A single isoleucine on the target, a HicB-like antitoxin from Hyphomicrobiales, was touched by all three binding loops (CDRs) of the starting nanobody. It lay in a loop leading into a strand, with a helix and several acidic residues nearby. Every structure and binding effect described here was predicted by evaluating computer-built interfaces, and none was measured.

Target sequence: MPFAHAVLHEENGAFGISFPDFPGCITGADSEEEAIRKADEVLTFHVGGMLEDGEVLPVRRSLRELLADPETREALSDGVLFLARYELPRKSIRINISMDETLIEAIDRAAEHANQSRSGFLADAARQRIRDLLKAE

Starting nanobody: QVQLQESGGGLVQAGGSLRLSCAASGSIYTRNAYTWYRQAPGKQREWVATMAYYGYIDYASSVEGRFTLSRDNAKNTVYLQMNSLKPEDTAVYYCNLYQGNRFYWGQGTQVTVSS

The predicted pose of the binder on its target:
């Protein structure tokens, strides 16, 4: 698993993690231990988002390179450096599913209207449903 | 320079709702993240919720299910919808913006929940 440098920081009792090589990747926590435990999850999510958008992953700087950067040295004056790991998205695999014939016909018509393949339409629908469940109260 | 302005605080009865706003102005980067913190008198600041760039959202266990983050990128504004408020939610709520390896803080907005 690839890894990246993370900075654990505290401000007036609140904790957070930032990733100098991954702009916009951050999370907070109520404790140091919780922050460190969440680091891999938040980084994996961010990397997944970058790859979905077709972005190239940043060059992960060495410790020496990070310490040569004045902004990173400033962040480390108030924080603690550690390593977090992330998972790359898995390759597409073929799966077999069974569905009602009438539903399949409706899916194919909708996919054609949206200029998508059957599998592309289903993947998008599944992603949307997963996002909806994660936002549900 | 970056400035943050929180608004929407006030006095509300327990069980009520408030919507906080955090408007960011200045040089706002595309890749950024917003976090809400709160601090009650005599207590340490505590983390409430974070929204990171790719839509990663996480909540403190004490507010999960009651508070909801959202954002309007066109206005550089993040919102905290606070429902089912309890007296223990009474605090000054601070907005924090992370961008460019720097943290920017607002001045805070007071939320008071009466029993």
């Amino acid at each position: 698993m690839p890894f990246a440098h993370a900075v654990l920081h505290e401000e007036n009792g609140a904790f957070g993690i930032s990733f100098p090589d991954f702009p916009g990747c951050i999370t907070g926590a109520d404790s140091e231990e919780e922050a460190i435990r969440k680091a891999d999850e938040v980084l994996t999510f961010h990397v997944g988002g970058m790859l979905e958008d077709g972005e190239v992953l940043p060059v992960r700087r060495s410790l020496r390179e990070l310490l040569a950067d004045p902004e990173t040295r400033e962040a480390l004056s108030d924080g603690v450096l550690f390593l977090a790991r992330y998972e790359l998205p898995r390759k597409s695999i073929r799966i077999n599913i069974s569905m009602d014939e009438t539903l399949i016909e409706a899916i194919d018509r909708a996919a054609e209207h949206a200029n998508q393949s059957r599998s592309g339409f289903l993947a998008d629908a599944a992603r949307q449903r997963i996002r909806d469940l994660l936002k549900a109260e | 320079q970056v400035q943050l302005q929180e608004s929407g605080g006030g006095l509300v009865q327990a069980g009520g709702s408030l919507r906080l706003s955090c408007a960011a102005s200045g040089s706002i980067y595309t890749r950024n993240a917003y976090t809400w913190y709160r601090q009650a008198p005599g207590k340490q600041r505590e983390w409430v919720a974070t929204m990171a760039y790719y839509g990663y959202i996480d909540y403190a266990s004490s507010v999960e299910g009651r508070f909801t983050l959202s954002r309007d990128n066109a206005k550089n504004t993040v919102y905290l919808q606070m429902n089912s408020l309890k007296p223990e939610d009474t605090a000054v709520y601070y907005c924090n913006l992370y961008q460019g390896n720097r943290f920017y803080w607002g001045q805070g907005t007071q939320v008071t929940v009466s029993s």

Numbering runs sequentially along each chain, with no antibody scheme. The isoleucine was the target's I26. The nanobody's framework lay along target residues N12 to A14 and G28 to D30, while CDR2 reached the helix running from K38 to D53. Each mutant was built on the baseline, the best design up to that point. Swaps were always in the nanobody, and the residues they are said to touch belong to the target.

The first mutant combined R31K, Y98H and G100N. R31 had rested on P23 and formed a salt bridge with E55, Y98 had lain against S18, G24 and I26, and G100 had grazed E71. Relative to the start, the swaps seemed to favor complex formation in the model, and this became the baseline. K31 kept the arginine's contacts, H98 leaned only on I26, and N100 still just brushed E71. Lysine evidently supplied the charge that E55 suited, but the contacts did not explain the gain.

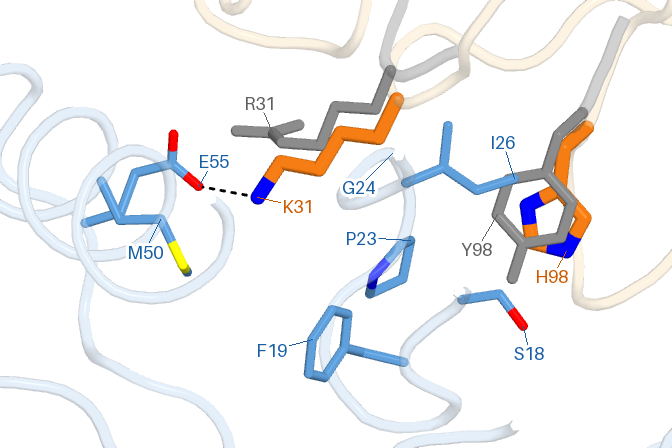
R31K and Y98H near the target's P23, I26 and E55, with old side chains gray, new ones orange and target residues blue. Each close-up shows one of several predicted models, with close polar atoms joined by dashes; a bond that most other predictions lack is treated as absent in the text.

Next came Y54N with N101A. Y54 had covered H46, G49 and M50 on the helix and hydrogen-bonded to E55, while N101 had skimmed P20, E71 and T72. Predicted affinity went down sharply. N54 hardly reached the helix, A101 only grazed A75, and the nanobody's Y53 lost its backbone hydrogen bond to the target's G24. Glycine leaves a hollow on a helix surface, and asparagine was probably too small to fill the one at G49.

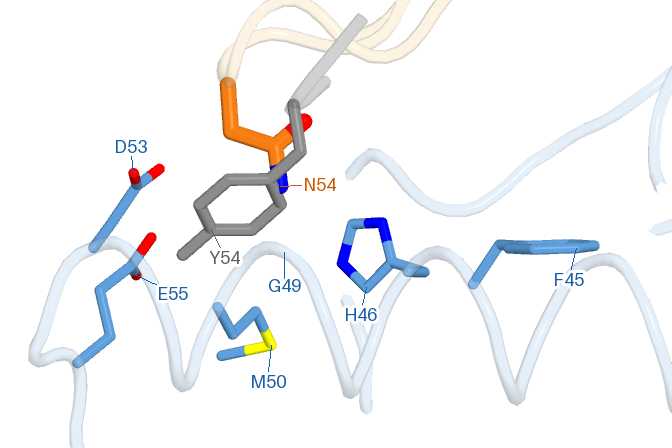
Y54N beside the target's H46, G49, M50 and E55.

Another mutant paired A52R, at a residue in faint contact with G24 and I26, with Y54L at the tyrosine on the helix. The modelled interaction was undermined. L54 still covered the helix but could not hydrogen-bond to E55, although the nanobody's Y53 now did. R52 pressed on C25 and bonded to the I26 backbone, while the nanobody's T50 and Y53 lost their bonds to the target's G28 and G24. The bulky arginine may have displaced its neighbors.

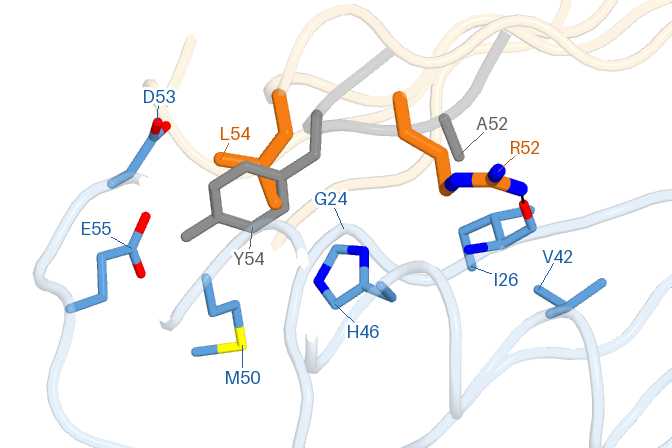
Y54L and A52R among the target's G24, I26, H46 and M50.

T35D and Y54R followed, replacing a threonine that brushed I26 and the same tyrosine. In the model they seemed to disfavor complex formation. R54 kept the helix contacts, bonded to the G49 backbone and formed salt bridges with D53 and E55, while D35 only grazed I26 and G28. Placing an unpaired charge near hydrophobic I26 may have cost more than the salt bridges returned, or a flexible arginine may have substituted poorly for a ring.

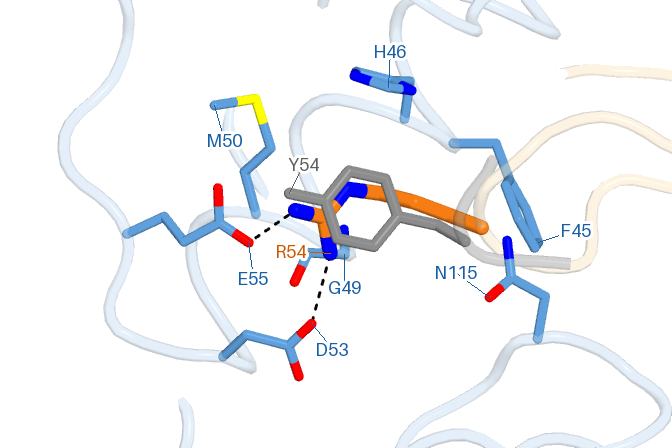
Y54R with the target's H46, G49, M50, D53 and E55.

Y34W and N100R changed a tyrosine with no lasting target contact and the asparagine grazing E71. Predicted affinity held steady, and the baseline stayed. W34 remained off the interface, while R100 formed a salt bridge with E71. Exposed salt bridges often add little, because water already satisfies both charges.

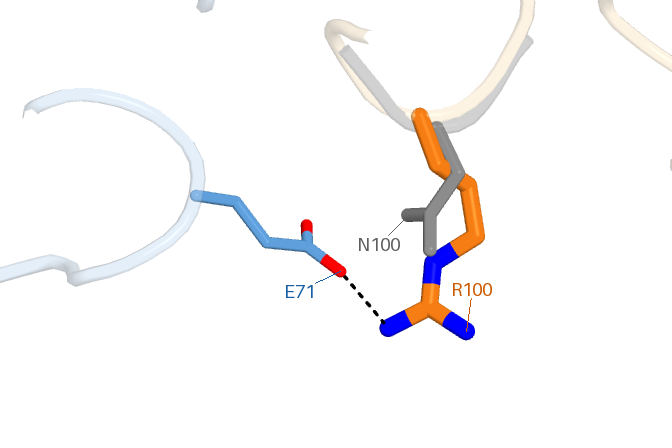
N100R and the target's E71.

K31I and H98M replaced the lysine that met P23 and E55 and the histidine on I26. Once they were made, the predicted interaction was weakened. I31 still rested on P23 and M98 on I26, but the salt bridge to E55 was gone. That lost charge pair was the likeliest cause, though methionine may have contributed.

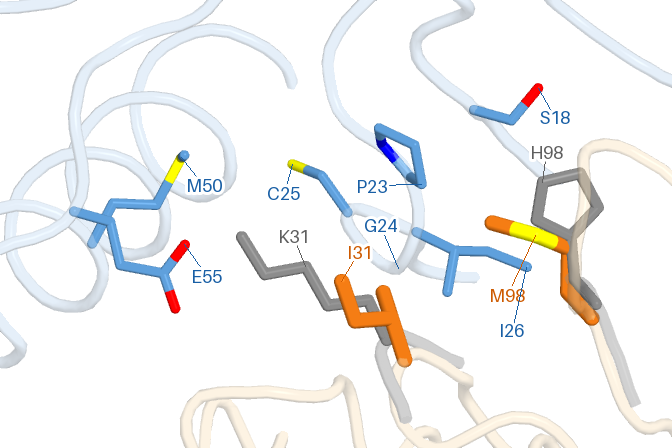
K31I and H98M near the target's P23, I26 and E55.

K31Y and Y54T then changed both residues that bonded to E55, one lying on P23 and the other on the helix. They seemed to disfavor the modelled complex strongly. Y31 touched P23 and hydrogen-bonded to E55, but carried no charge. T54 reached only H46, and the nanobody's Y53 came away from the target's G24. As with asparagine, a short side chain at 54 apparently left G49 and M50 uncovered.

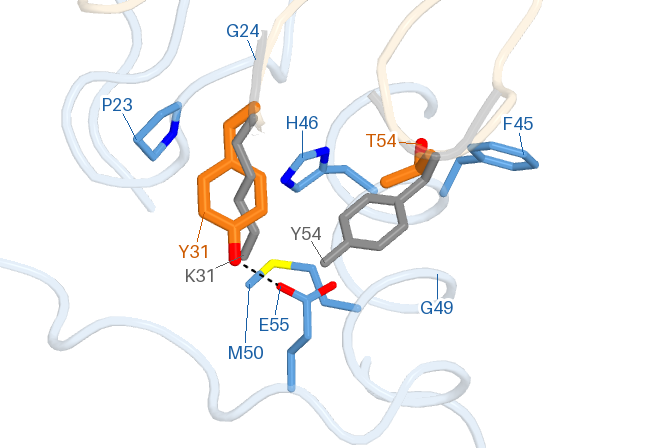
Y54T and K31Y around the target's P23, H46, G49, M50 and E55.

Y54H came with Y56D, swapping the tyrosine over H46, G49 and M50 and a second one that lay on V42 and F45. Computed affinity went down. H54 kept the helix contacts and the E55 hydrogen bond, and also touched D53. D56 left its patch for a salt bridge with R131, and the nanobody's D58 paired with the target's K135. Since histidine reproduced the tyrosine's contacts, uncovering hydrophobic V42 and F45 was the more plausible cost.

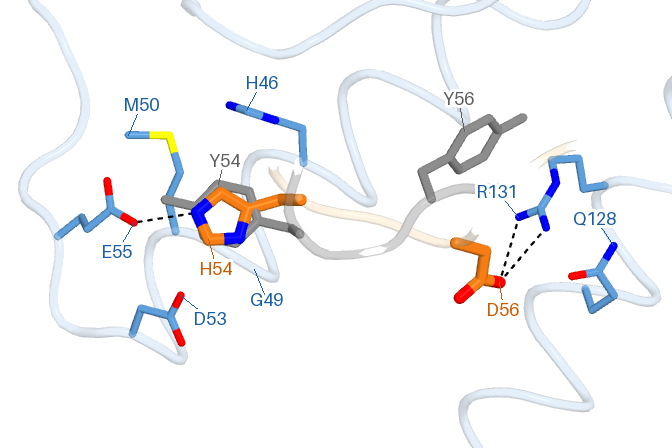
Y54H and Y56D with the target's H46, M50, E55 and R131.

The next mutant changed the same two tyrosines with Y54H and Y56V, and added F103R at a residue that had touched H9 and I26. The predicted interaction was preserved at about the baseline's level, and the swaps were not kept. H54 hydrogen-bonded to D53 and E55, V56 touched F45, Q128 and R131, and R103 bonded to H9 and formed salt bridges with E11 and D78. The nanobody's D58 also gained salt bridges to the target's R131 and K135. Valine's hold on F45, or the added charge pairs, may have offset the missing ring at 56.

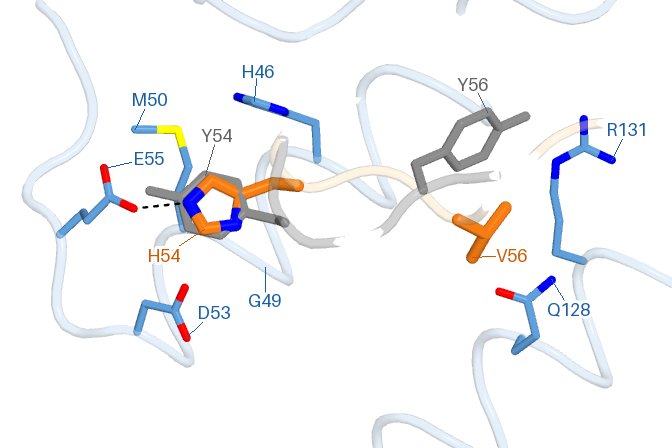
Y54H and Y56V with the target's D53, E55, Q128 and R131.

Y53T was paired with F103Y. Y53 had rested on G24, bonding backbone to backbone, and F103 had touched H9 and I26. The pair seemed to favor the predicted complex and became the baseline. T53 kept the backbone bond and added another to G24 through its hydroxyl, while Y103 touched only H9. The nanobody's Y56 also gained a hydrogen bond to the target's T27. Threonine holds its hydroxyl close to the main chain, which may have helped seat CDR2, though neither swap was tried alone.

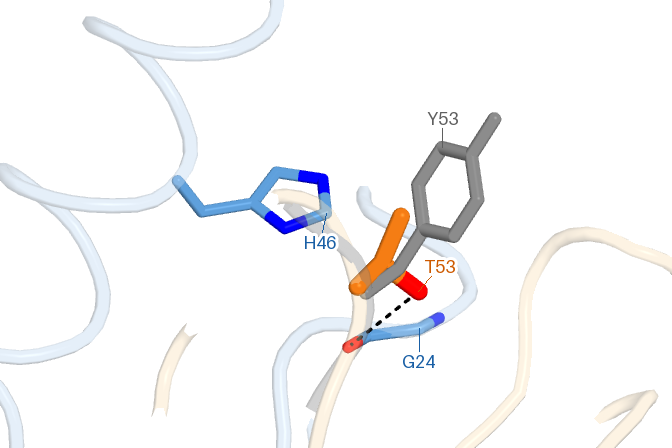
Y53T beside the target's G24 and H46.

N32K and N101I altered two peripheral asparagines, one brushing G24 and the other P20, E71, T72 and A75. Modelled affinity held steady, so the baseline stood. K32 still only brushed G24, I101 settled against E71, and the nanobody's R45 gained a salt bridge to the target's E11. The swapped positions were probably too loosely engaged to matter much.

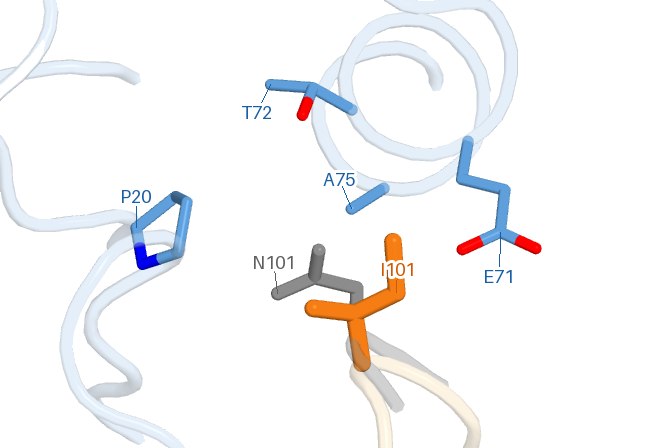
N101I near the target's P20, E71, T72 and A75.

A33G was combined with Y54H. A33 had rested on I26, and Y54 now spanned H46, G49, M50, D53 and E55. The predicted interaction was strengthened, and this mutant became the baseline. G33 only grazed I26, H54 kept G49, M50 and the bond to E55, and the nanobody's T53 gained a hydrogen bond to the target's H46. The smaller residues may have let the loops settle closer. Histidine had also appeared in mutants that brought no gain, so it could not take the credit alone.

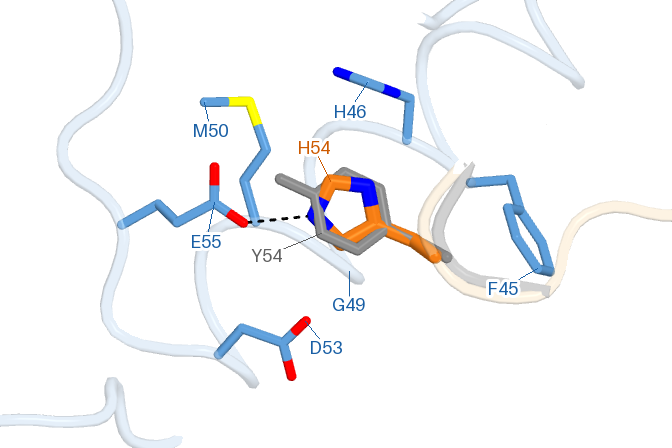
Y54H with the target's H46, G49, M50 and E55.

Y34F, T50Q and Y56Q came next. Y34 had skimmed I26, T50 had lain on I26 and T27 and bonded to the G28 backbone, and Y56 had covered T27, V42 and F45, hydrogen-bonding to T27. The swaps seemed to disfavor the computed complex heavily. F34 still skimmed I26, Q50 hydrogen-bonded to I26, T27 and G28, and Q56 kept only F45. Elsewhere, the nanobody's Y37 lost its bond to the target's F15 backbone, and T53 lost its side-chain bonds. Despite its own bonds, the longer glutamine at 50 may have wedged the surfaces apart.

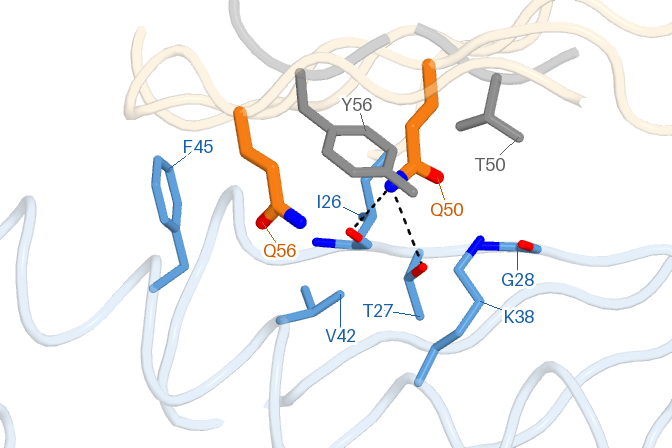
Y56Q and T50Q with the target's I26, T27, G28, V42 and F45.

A52D and Y56I replaced the alanine near G24 and I26 and the tyrosine on T27, V42 and F45. Predicted affinity fell. D52 hydrogen-bonded to H46, while the nanobody's T53 lost its side-chain bonds to the target's H46 and G24. I56 touched F45 and R131, giving up T27 and V42. Aspartate may have competed with T53, and new nanobody bonds from D58 and Y59 to the target's K135 apparently did not compensate.

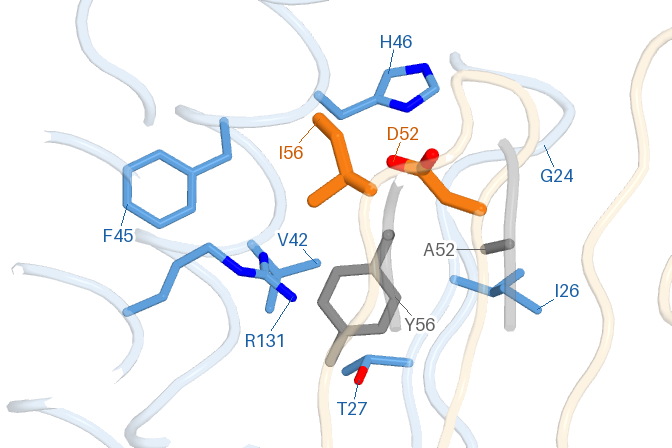
Y56I and A52D near the target's G24, F45, H46 and R131.

T50I and Y56H changed the threonine bonded to G28 and the tyrosine bonded to T27. The modelled interaction was severely undermined. H56 still covered T27, V42 and F45, bonding instead to the I26 backbone. I50 stayed on I26 and T27 but had no hydroxyl for G28, and the nanobody's Y37 again lost its bond to the target's F15. With the patch under 56 still covered, suspicion fell on the extra bulk at 50.

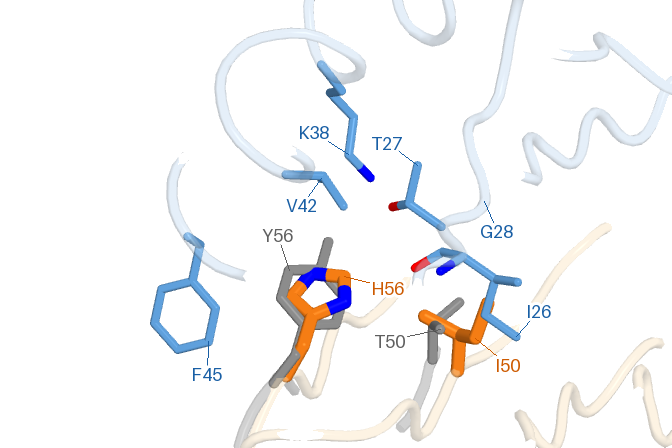
Y56H and T50I with the target's I26, T27, G28, V42 and F45.

T50L, D58T and Y103F replaced that same threonine, an aspartate paired with K38, and the tyrosine on H9. They seemed to disfavor the predicted complex strongly. L50 lacked the G28 bond, T58 only grazed T27 and K38, and F103 stayed on H9. The bond from the nanobody's Y37 to the target's F15 vanished, as it had with every larger residue at 50. Crowding there was a likely cause, perhaps compounded by the lost salt bridge.

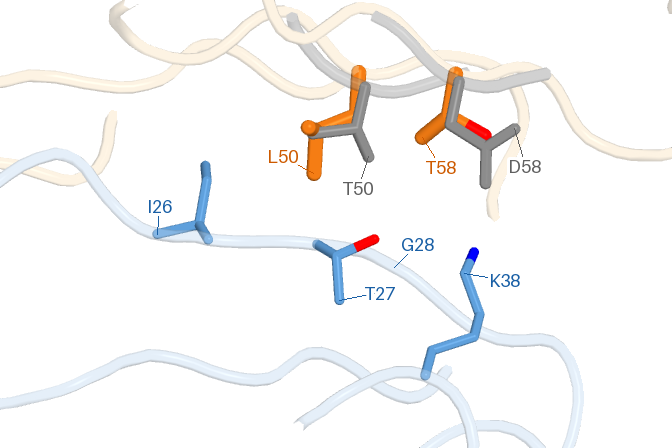
T50L and D58T near the target's I26, T27, G28 and K38.

The best design was therefore the mutant that added A33G and Y54H to the earlier R31K, Y98H, G100N, Y53T and F103Y. It was predicted to bind far better than the start, with a confidently modelled interface.

Final nanobody: QVQLQESGGGLVQAGGSLRLSCAASGSIYTKNGYTWYRQAPGKQREWVATMATHGYIDYASSVEGRFTLSRDNAKNTVYLQMNSLKPEDTAVYYCNLHQNNRYYWGQGTQVTVSS

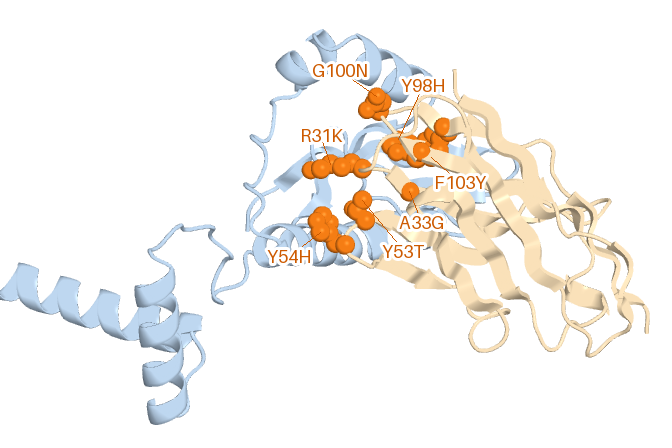
The final complex, with the target pale blue, the nanobody pale orange and the side chains that differ from the start as orange spheres.

Against this target, the predictions favored a close fit along G24 to G28, with threonines at nanobody positions 50 and 53 bonding to the target's backbone and small residues at 33 and 52. On the target's helix they favored a hydrogen-bonding ring at 54, histidine or tyrosine, to cover G49 and M50 and reach E55, and tyrosine at 56 over T27, V42 and F45. The best design also kept a positive charge at 31 for the target's E55, aspartate at 58 for K38, and rings at 98 and 103 for I26 and H9. The nanobody's Y37, R45, W47 and R102 made contacts too, but were never varied.

The predictions argued against larger residues at 50, short ones at 54, charge at 52 or 56, and a neutral residue at 31, although each was tried only alongside other swaps. Extra salt bridges at the rim brought no evident gain in predicted affinity.